Interviewer: A tyrosine on a helix stands out at this site, with several nanobody side chains gathered around it. The target is a DUF2913 family protein from Citrobacter.

Target sequence: MTMQNDYFKFTHTIEILRNNGWQNFLLTPEKWRNLHDKIKVRKGNFIFMDDTRLQECFGAQGEIVKPFCIRVYGDVEFAKLTFIKHHLPVEFVKDISNEFHHFQFLTDK

Starting nanobody, numbered sequentially along the chain: DVQLVESGGGLVQPGGSLRLSCAASESIYSSNIMAWYRQGPGEQRELVAVIFSGDNIQYADSVKGRFTISRDNAKNMVYLLMSNLRPEDTAVYYCNRNVFAPWGQGTQVTVSS

Here is the predicted structure of the unmutated complex.
């Protein structure tokens, strides 16, 4: 088994999605808070991430030390399966008020 | 957006050494995660080395003992010292901040006899 921590698993999964046509956006805190107000994306597969939050959430050993969320639009089932395949501690929540699914990453237990 | 510019690549013989540099357009803080990735011909981009907050360093198994990542936050620079290079290290090398700042152009490393 290849030794991998949560940081390695997360970045690897994001790269798999990119190779399958996904675009990811690393947003400033302001853009992250305002994302709902801008979105009517008709086509495409997108992941939005909070720049500041992500840097806080990985500890010195690459483990998730604080929960965080990414927002996912598009072929959400493909993204879900990809994260599950790589054994990250993730839960999936549909945001009823918009088109996003929230992937909520939990701390390791 | 932070801009990251990689340099220092080139053609080198097996067993040789190279030092890659990554210049950031914005300040780099000790709380930032800094990393080097590489993408070989026809391959997926892979993580090579990472410095987490608090300067804890980890390497991919394929480069342990041969590569050294370091940073100089006062100069907004990150480095990758590569030693004992092998043909399979041939790739475009990229640096990145945190998880995924926008990728730069990378720097080509070619190891060939």
């Amino acid at each position: 088994m290849t030794m991998q921590n949560d940081y390695f698993k997360f970045t690897h999964t994001i790269e798999i999605l990119r190779n399958n046509g996904w675009q990811n956006f690393l947003l400033t805190p302001e853009k992250w808070r305002n994302l709902h107000d801008k979105i009517k994306v008709r086509k495409g597969n997108f992941i939005f991430m909070d720049d500041t939050r992500l840097q806080e959430c990985f500890g010195a050993q690459g483990e998730i030390v604080k929960p965080f969320c990414i927002r996912v639009y598009g072929d959400v089932e493909f993204a879900k399966l990809t994260f599950i395949k790589h054994h990250l501690p993730v839960e999936f929540v549909k945001d009823i008020s918009n088109e996003f699914h929230h992937f909520q990453f939990l701390t390791d237990k | 957006d932070v801009q990251l510019v990689e340099s220092g690549g080139g053609l080198v013989q097996p067993g040789g050494s190279l030092r890659l540099s990554c210049a950031a357009s914005e300040s780099i803080y000790s709380s930032n995660i800094m990393a080097w990735y590489r993408q070989g011909p026809g391959e997926q981009r892979e993580l090579v080395a990472v410095i987490f907050s608090g300067d804890n360093i980890q390497y991919a198994d394929s480069v342990k003992g041969r590569f050294t990542i370091s940073r100089d936050n006062a100069k907004n620079m990150v480095y990758l010292l590569m030693s004992n290079l092998r043909p399979e290290d041939t790739a475009v090398y990229y640096c990145n901040r945190n998880v995924f700042a926008p990728w730069g152009q990378g720097t080509q490393v070619t190891v060939s006899s």

How does the nanobody sit?

Designer: That tyrosine is the target's Y7, met by the binder's I33, L47, V50 and F52. Binder R45 and R97 form salt bridges with target E15 and D51. Every structure and outcome here is computed, with no measured affinity behind it. The best design so far is the template for each round.

Interviewer: What does F52S do in the binder's CDR2?

Designer: Predicted binding is weaker. F52 rests against target Y7, A60 and G62, while the serine variant cannot be placed reliably. Serine probably covers too little of that surface.

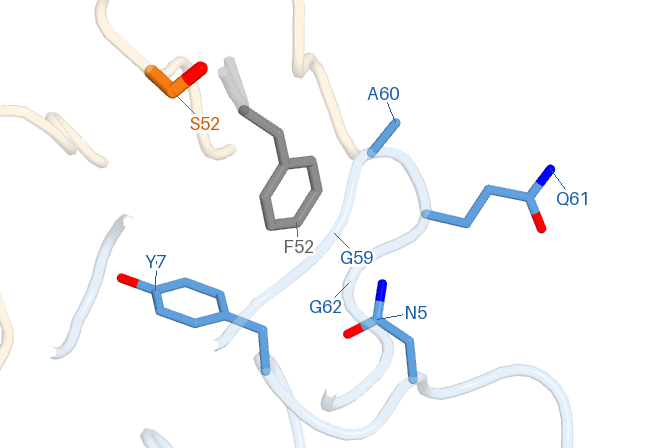
F52S near target Y7, A60 and G62, with the old side chain gray, the new one orange and target residues blue. The close-ups each come from a single predicted structure, whose polar contacts are dashed; some don't hold up in repeat predictions, and the text doesn't count them.

Interviewer: And N56V, in the same loop?

Designer: It comes out behind in the prediction. N56 lies against target A60, and with valine the pose is uncertain. A branched, nonpolar side chain may suit this loop edge poorly.

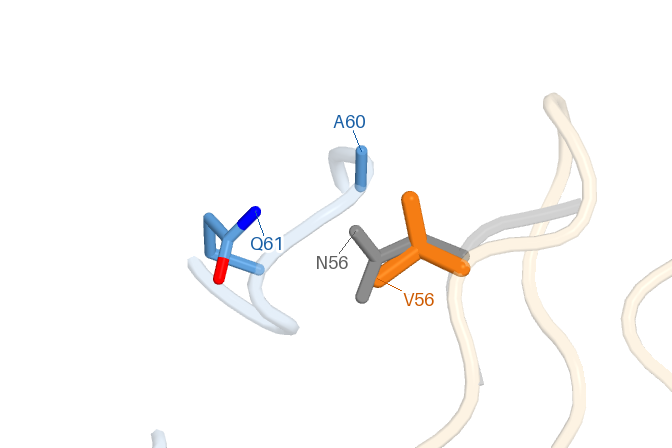
N56V beside target A60 and Q61.

Interviewer: What about A35M/A101V, in CDR1 and CDR3?

Designer: The modelled interface deteriorates. Binder A35 only grazes target Y7, and A101 grazes L26. The bulkier pair yields no dependable pose, perhaps through crowding, but neither mutation can be singled out.

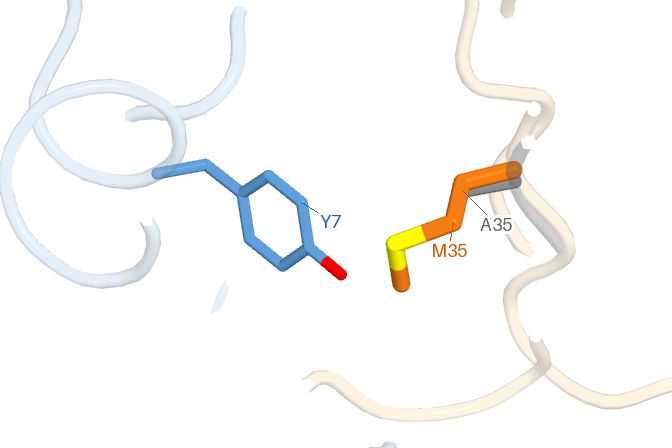
A35M next to target Y7.

Interviewer: How does F52G fare?

Designer: Predicted binding weakens. Glycine removes the ring that covers target Y7, A60 and G62, and the docking becomes unclear. The added backbone freedom may also hurt.

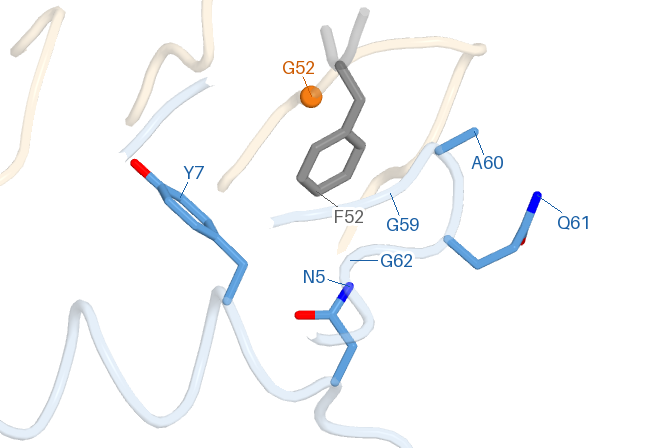
F52G with target Y7, A60 and G62.

Interviewer: And F52D?

Designer: It falls far behind in the prediction, with no trustworthy pose. Aspartate replaces the ring facing target Y7 with a charge, which is probably costly to shield from water.

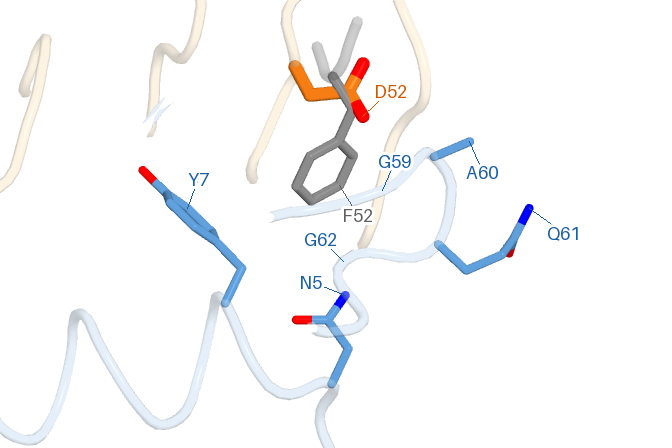
F52D among target Y7, A60 and G62.

Interviewer: What happens with N98K in CDR3?

Designer: The modelled interface gets worse. N98 hydrogen-bonds to target D51 and Q55, and through its backbone to Y7. Lysine could in principle pair with D51, but no settled pose supports that. It may be too long here.

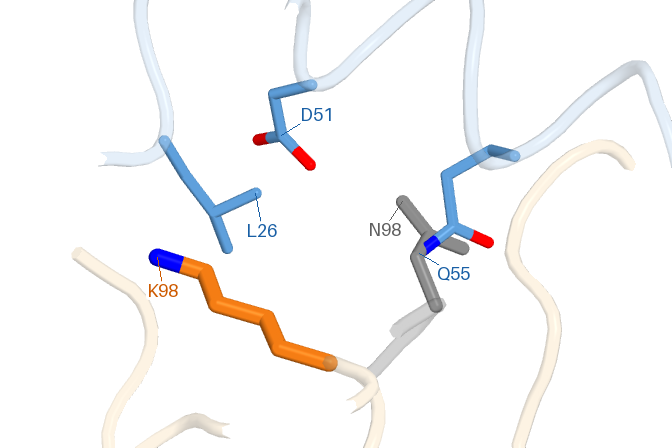
N98K near target L26, D51 and Q55.

Interviewer: How about S53R/Q58N in CDR2?

Designer: Predicted binding is stronger. Where serine hardly reaches the target, R53 hydrogen-bonds to the backbone of Q55 and F58 and leans on G59. Binder N58 keeps the bond to target N5, gives up the one to Q61's backbone, and packs against F8.

Nearby, binder N56 gains bonds to target A60 and Q61, while Q44 loses its bond to H12 and N98 its bond to Q55. CDR2 seems to fit the target's loop better, though the credit belongs to the pair. Both mutations enter the template.

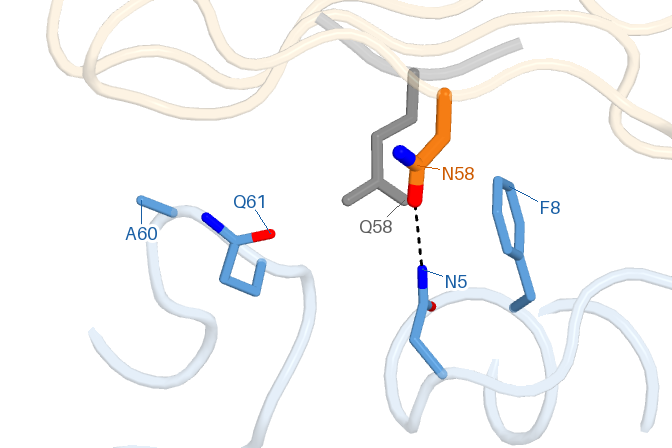
Q58N with target N5, F8, A60 and Q61.

Interviewer: What does F52Q do on that template?

Designer: Predicted binding is much weaker, and the placement is unreliable. Glutamine is neutral and fairly long, yet lacks a flat face for target Y7, A60 and G62. Together, the variants here suggest that the ring itself matters.

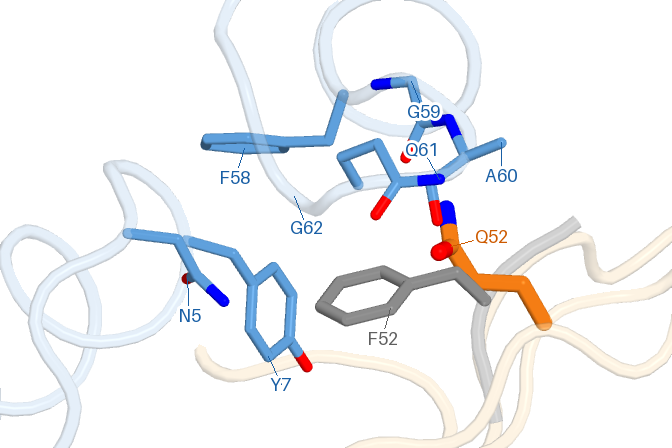
F52Q laid onto the earlier design's pose, near target Y7, A60 and G62.

Interviewer: And A35L by itself?

Designer: The modelled interface deteriorates. Leucine packs against target Y7 more fully than alanine, binder N32 and I33 gain backbone bonds to Q55, and Y37 meets T11. But binder Q44 leaves target I16, R53 leaves G59, and N98 loses its backbone bond to Y7. The extra bulk may shift the whole fit.

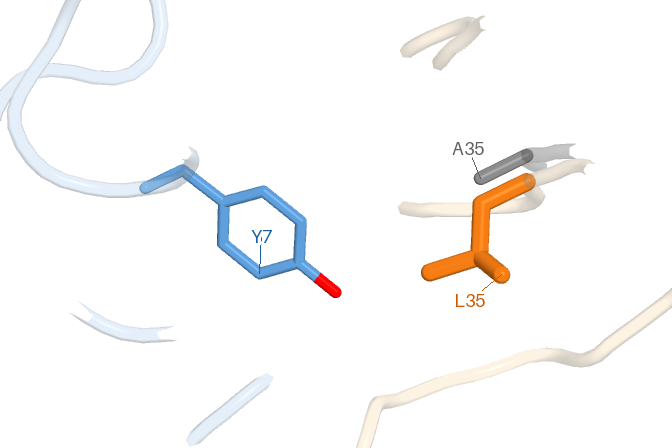
A35L beside target Y7.

Interviewer: What comes of R53K?

Designer: It comes out ahead in the prediction and joins the template. Lysine has no steady contact, giving up arginine's hold on target Q55, F58 and G59. Binder N32 gains backbone-mediated bonds with target Q55, and N98 settles against L54. Meanwhile N98 loses its contacts with Y7 and Q55, and N56 its bond to A60. These exchanges don't clearly explain the gain.

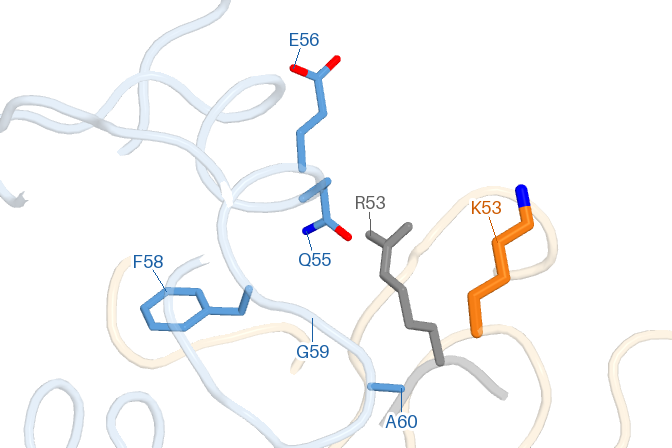
R53K near target Q55, F58 and G59.

Interviewer: How does V99S do in CDR3?

Designer: The modelled interface deteriorates sharply. Valine sits against T11 and I14 on the target's helix, whereas serine merely brushes Y7 and T11. Binder N98 also loses target L54, and F100 loses N24. Valine's nonpolar shape probably helps seat the loop.

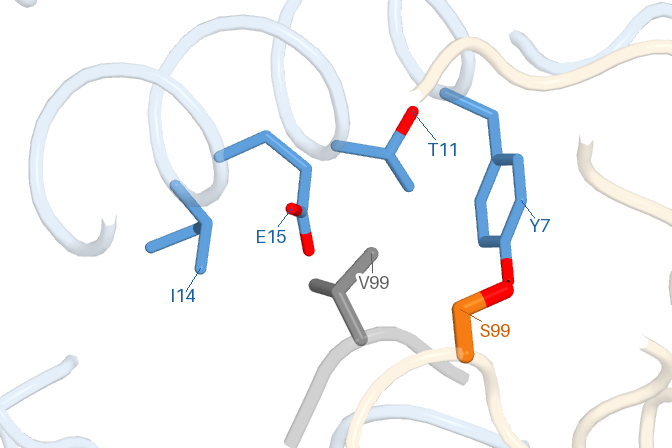
V99S with target Y7, T11, I14 and E15.

Interviewer: And N58H in CDR2?

Designer: Predicted binding is about the same, so N58 stays. Histidine trades the hydrogen bond to target N5 for one to A60's backbone, and packs on Q61. One polar arrangement apparently substitutes for another.

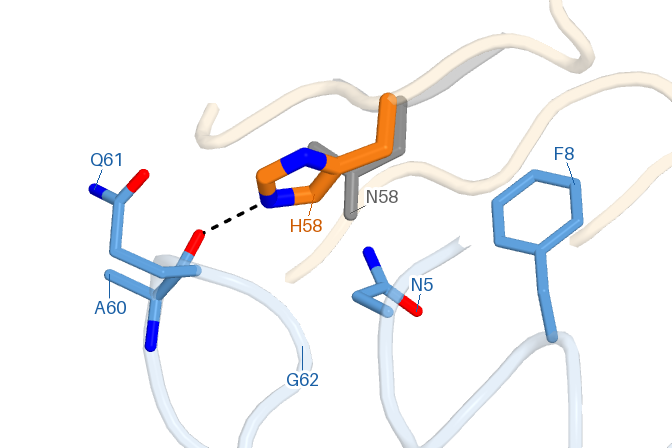
N58H among target N5, A60 and Q61.

Interviewer: What about F100L in CDR3?

Designer: It comes out level in the prediction. F100 occupies a mostly hydrophobic patch formed by target F10, I14, N24, L26, I47 and M49. Leucine reaches all but I47, so aromaticity seems unnecessary. The template keeps phenylalanine.

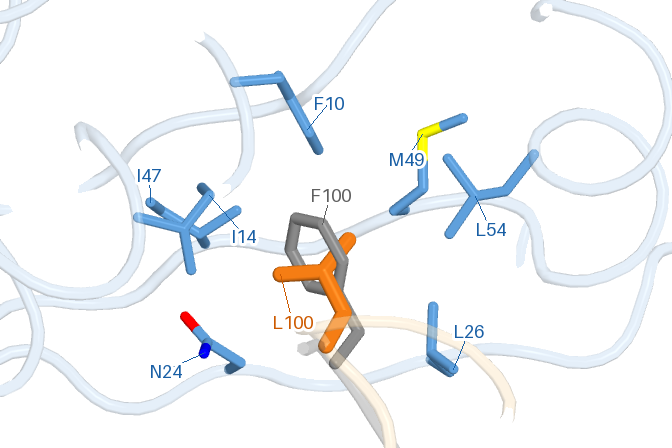
F100L near target F10, I14, L26, I47 and M49.

Interviewer: And N56S/F100G?

Designer: Predicted binding hardly changes, and the template stands. Serine rests on target A60 as asparagine does. Glycine only skims N24, L26 and M49, and binder N98 loses L54. The contacts don't explain why so much lost packing is tolerated, and compensation by serine cannot be excluded.

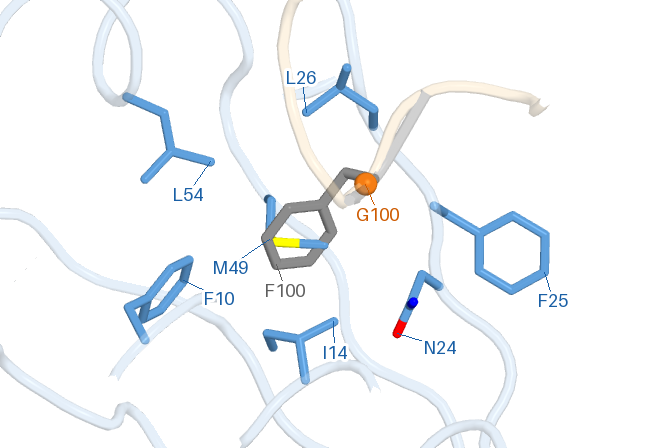
F100G with target N24, L26 and M49.

Interviewer: What does F100V do alone?

Designer: Predicted binding is far weaker. Valine retains target N24, L26 and M49 but misses F10, I14 and I47. Binder N98 loses L54, while D61 picks up T2. Given the glycine result, size alone is a poor explanation. Valine's branching next to the backbone may strain the loop.

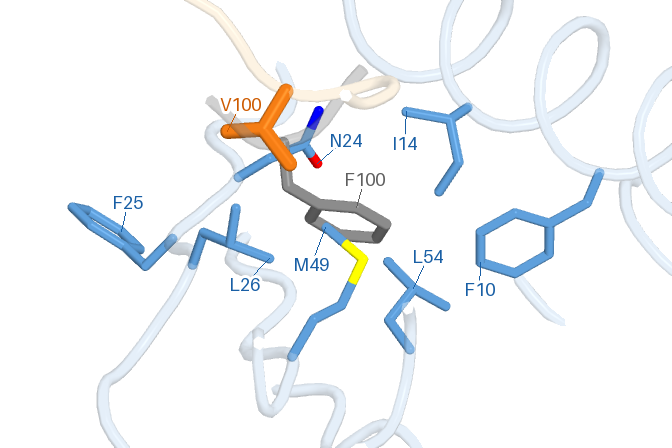
F100V near target F10, I14, L26 and M49.

Interviewer: And N58R/F100V?

Designer: The pair lands well behind in the prediction. With no reliable pose, neither the bond to target N5 nor the hydrophobic packing can be confirmed. F100V alone already does similar harm, so arginine's own effect is unknown.

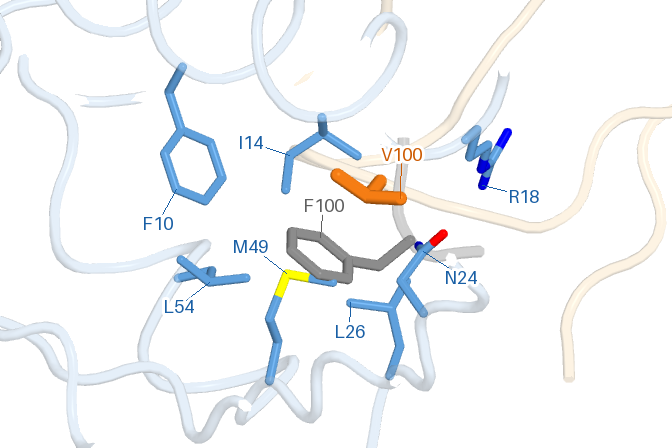
F100V with target I14, R18, L26 and M49.

Interviewer: How does N98V/F100M turn out?

Designer: The modelled interface deteriorates badly. V98 touches target L54 and adds Q55, but M100 keeps only L26 of phenylalanine's patch. Binder N32 loses its bonds to Q55, and W103 engages target E15 as Q44 lets go. CDR3 probably sits differently, though either mutation could be responsible.

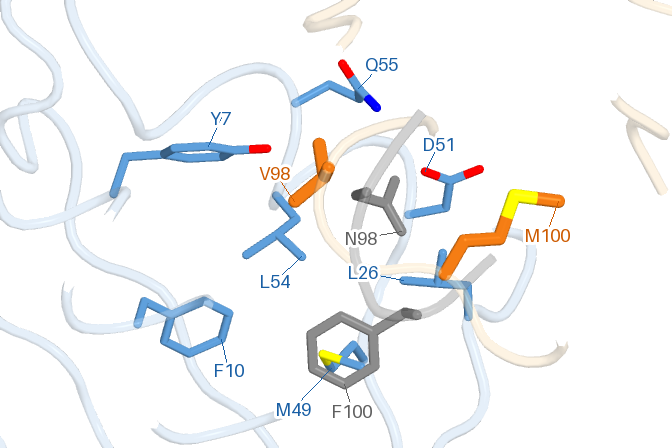
N98V/F100M near target L26, L54 and Q55.

Interviewer: What about Y59I in CDR2?

Designer: The modelled interface improves, and isoleucine is carried into the template. Both side chains only graze target Q4 and F8, so direct contacts don't account for it. An effect on how CDR2 is held is possible.

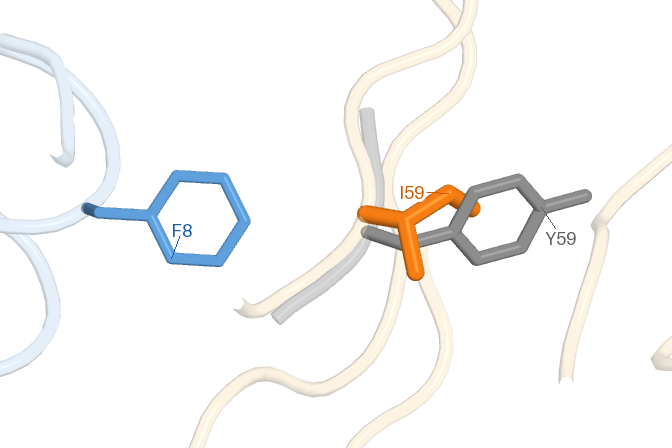
Y59I beside target F8.

Interviewer: And V99F?

Designer: Predicted binding drops steeply. Phenylalanine keeps target T11 and I14 and adds Y7 and F10, but leaves E15. Binder F100 loses target F10, and Q44 loses E15. The ring may displace its neighbour. With serine also far behind, this spot appears to suit a compact, nonpolar side chain.

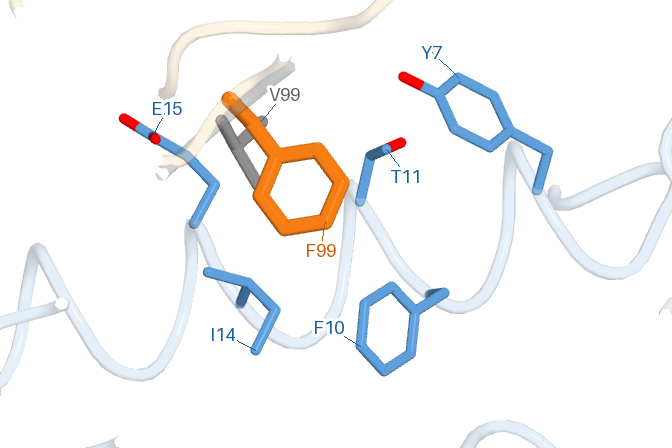
V99F among target Y7, F10, T11 and I14.

Interviewer: Which design is best overall?

Designer: The one carrying S53K/Q58N/Y59I. It comes out far ahead of the start in the prediction, with a confidently modelled interface.

Final sequence: DVQLVESGGGLVQPGGSLRLSCAASESIYSSNIMAWYRQGPGEQRELVAVIFKGDNINIADSVKGRFTISRDNAKNMVYLLMSNLRPEDTAVYYCNRNVFAPWGQGTQVTVSS

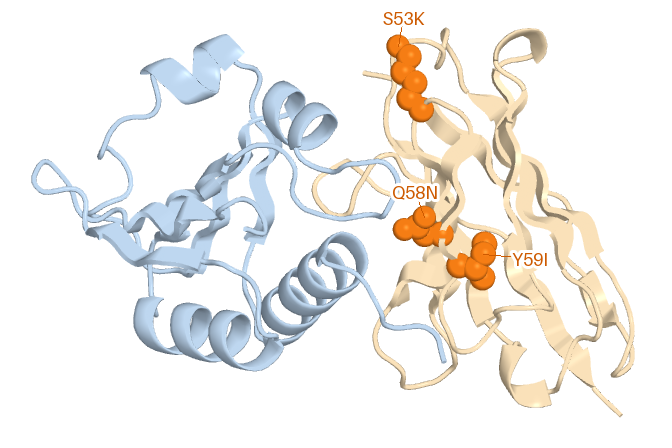
The whole final complex, with the target pale blue, the binder pale orange and side chains that differ from the start as orange spheres.

Interviewer: What does this target want from a binder?

Designer: The predictions favor an aromatic ring at binder position 52, against target Y7, A60 and G62, and a compact, nonpolar valine at 99, against T11 and I14. Phenylalanine and leucine both suit position 100, although the glycine result leaves its packing role uncertain.

Around those, the model retains binder I33, L47 and V50 on target Y7, N32's bonds to Q55, and the salt bridges from R45 to E15 and R97 to D51, none tested by mutation. It favors lysine at 53, asparagine or histidine at 58, and isoleucine at 59.

The predictions argue against small or polar replacements at 52, serine or phenylalanine at 99, valine at 56 or 100, lysine at 98, and extra bulk at 35.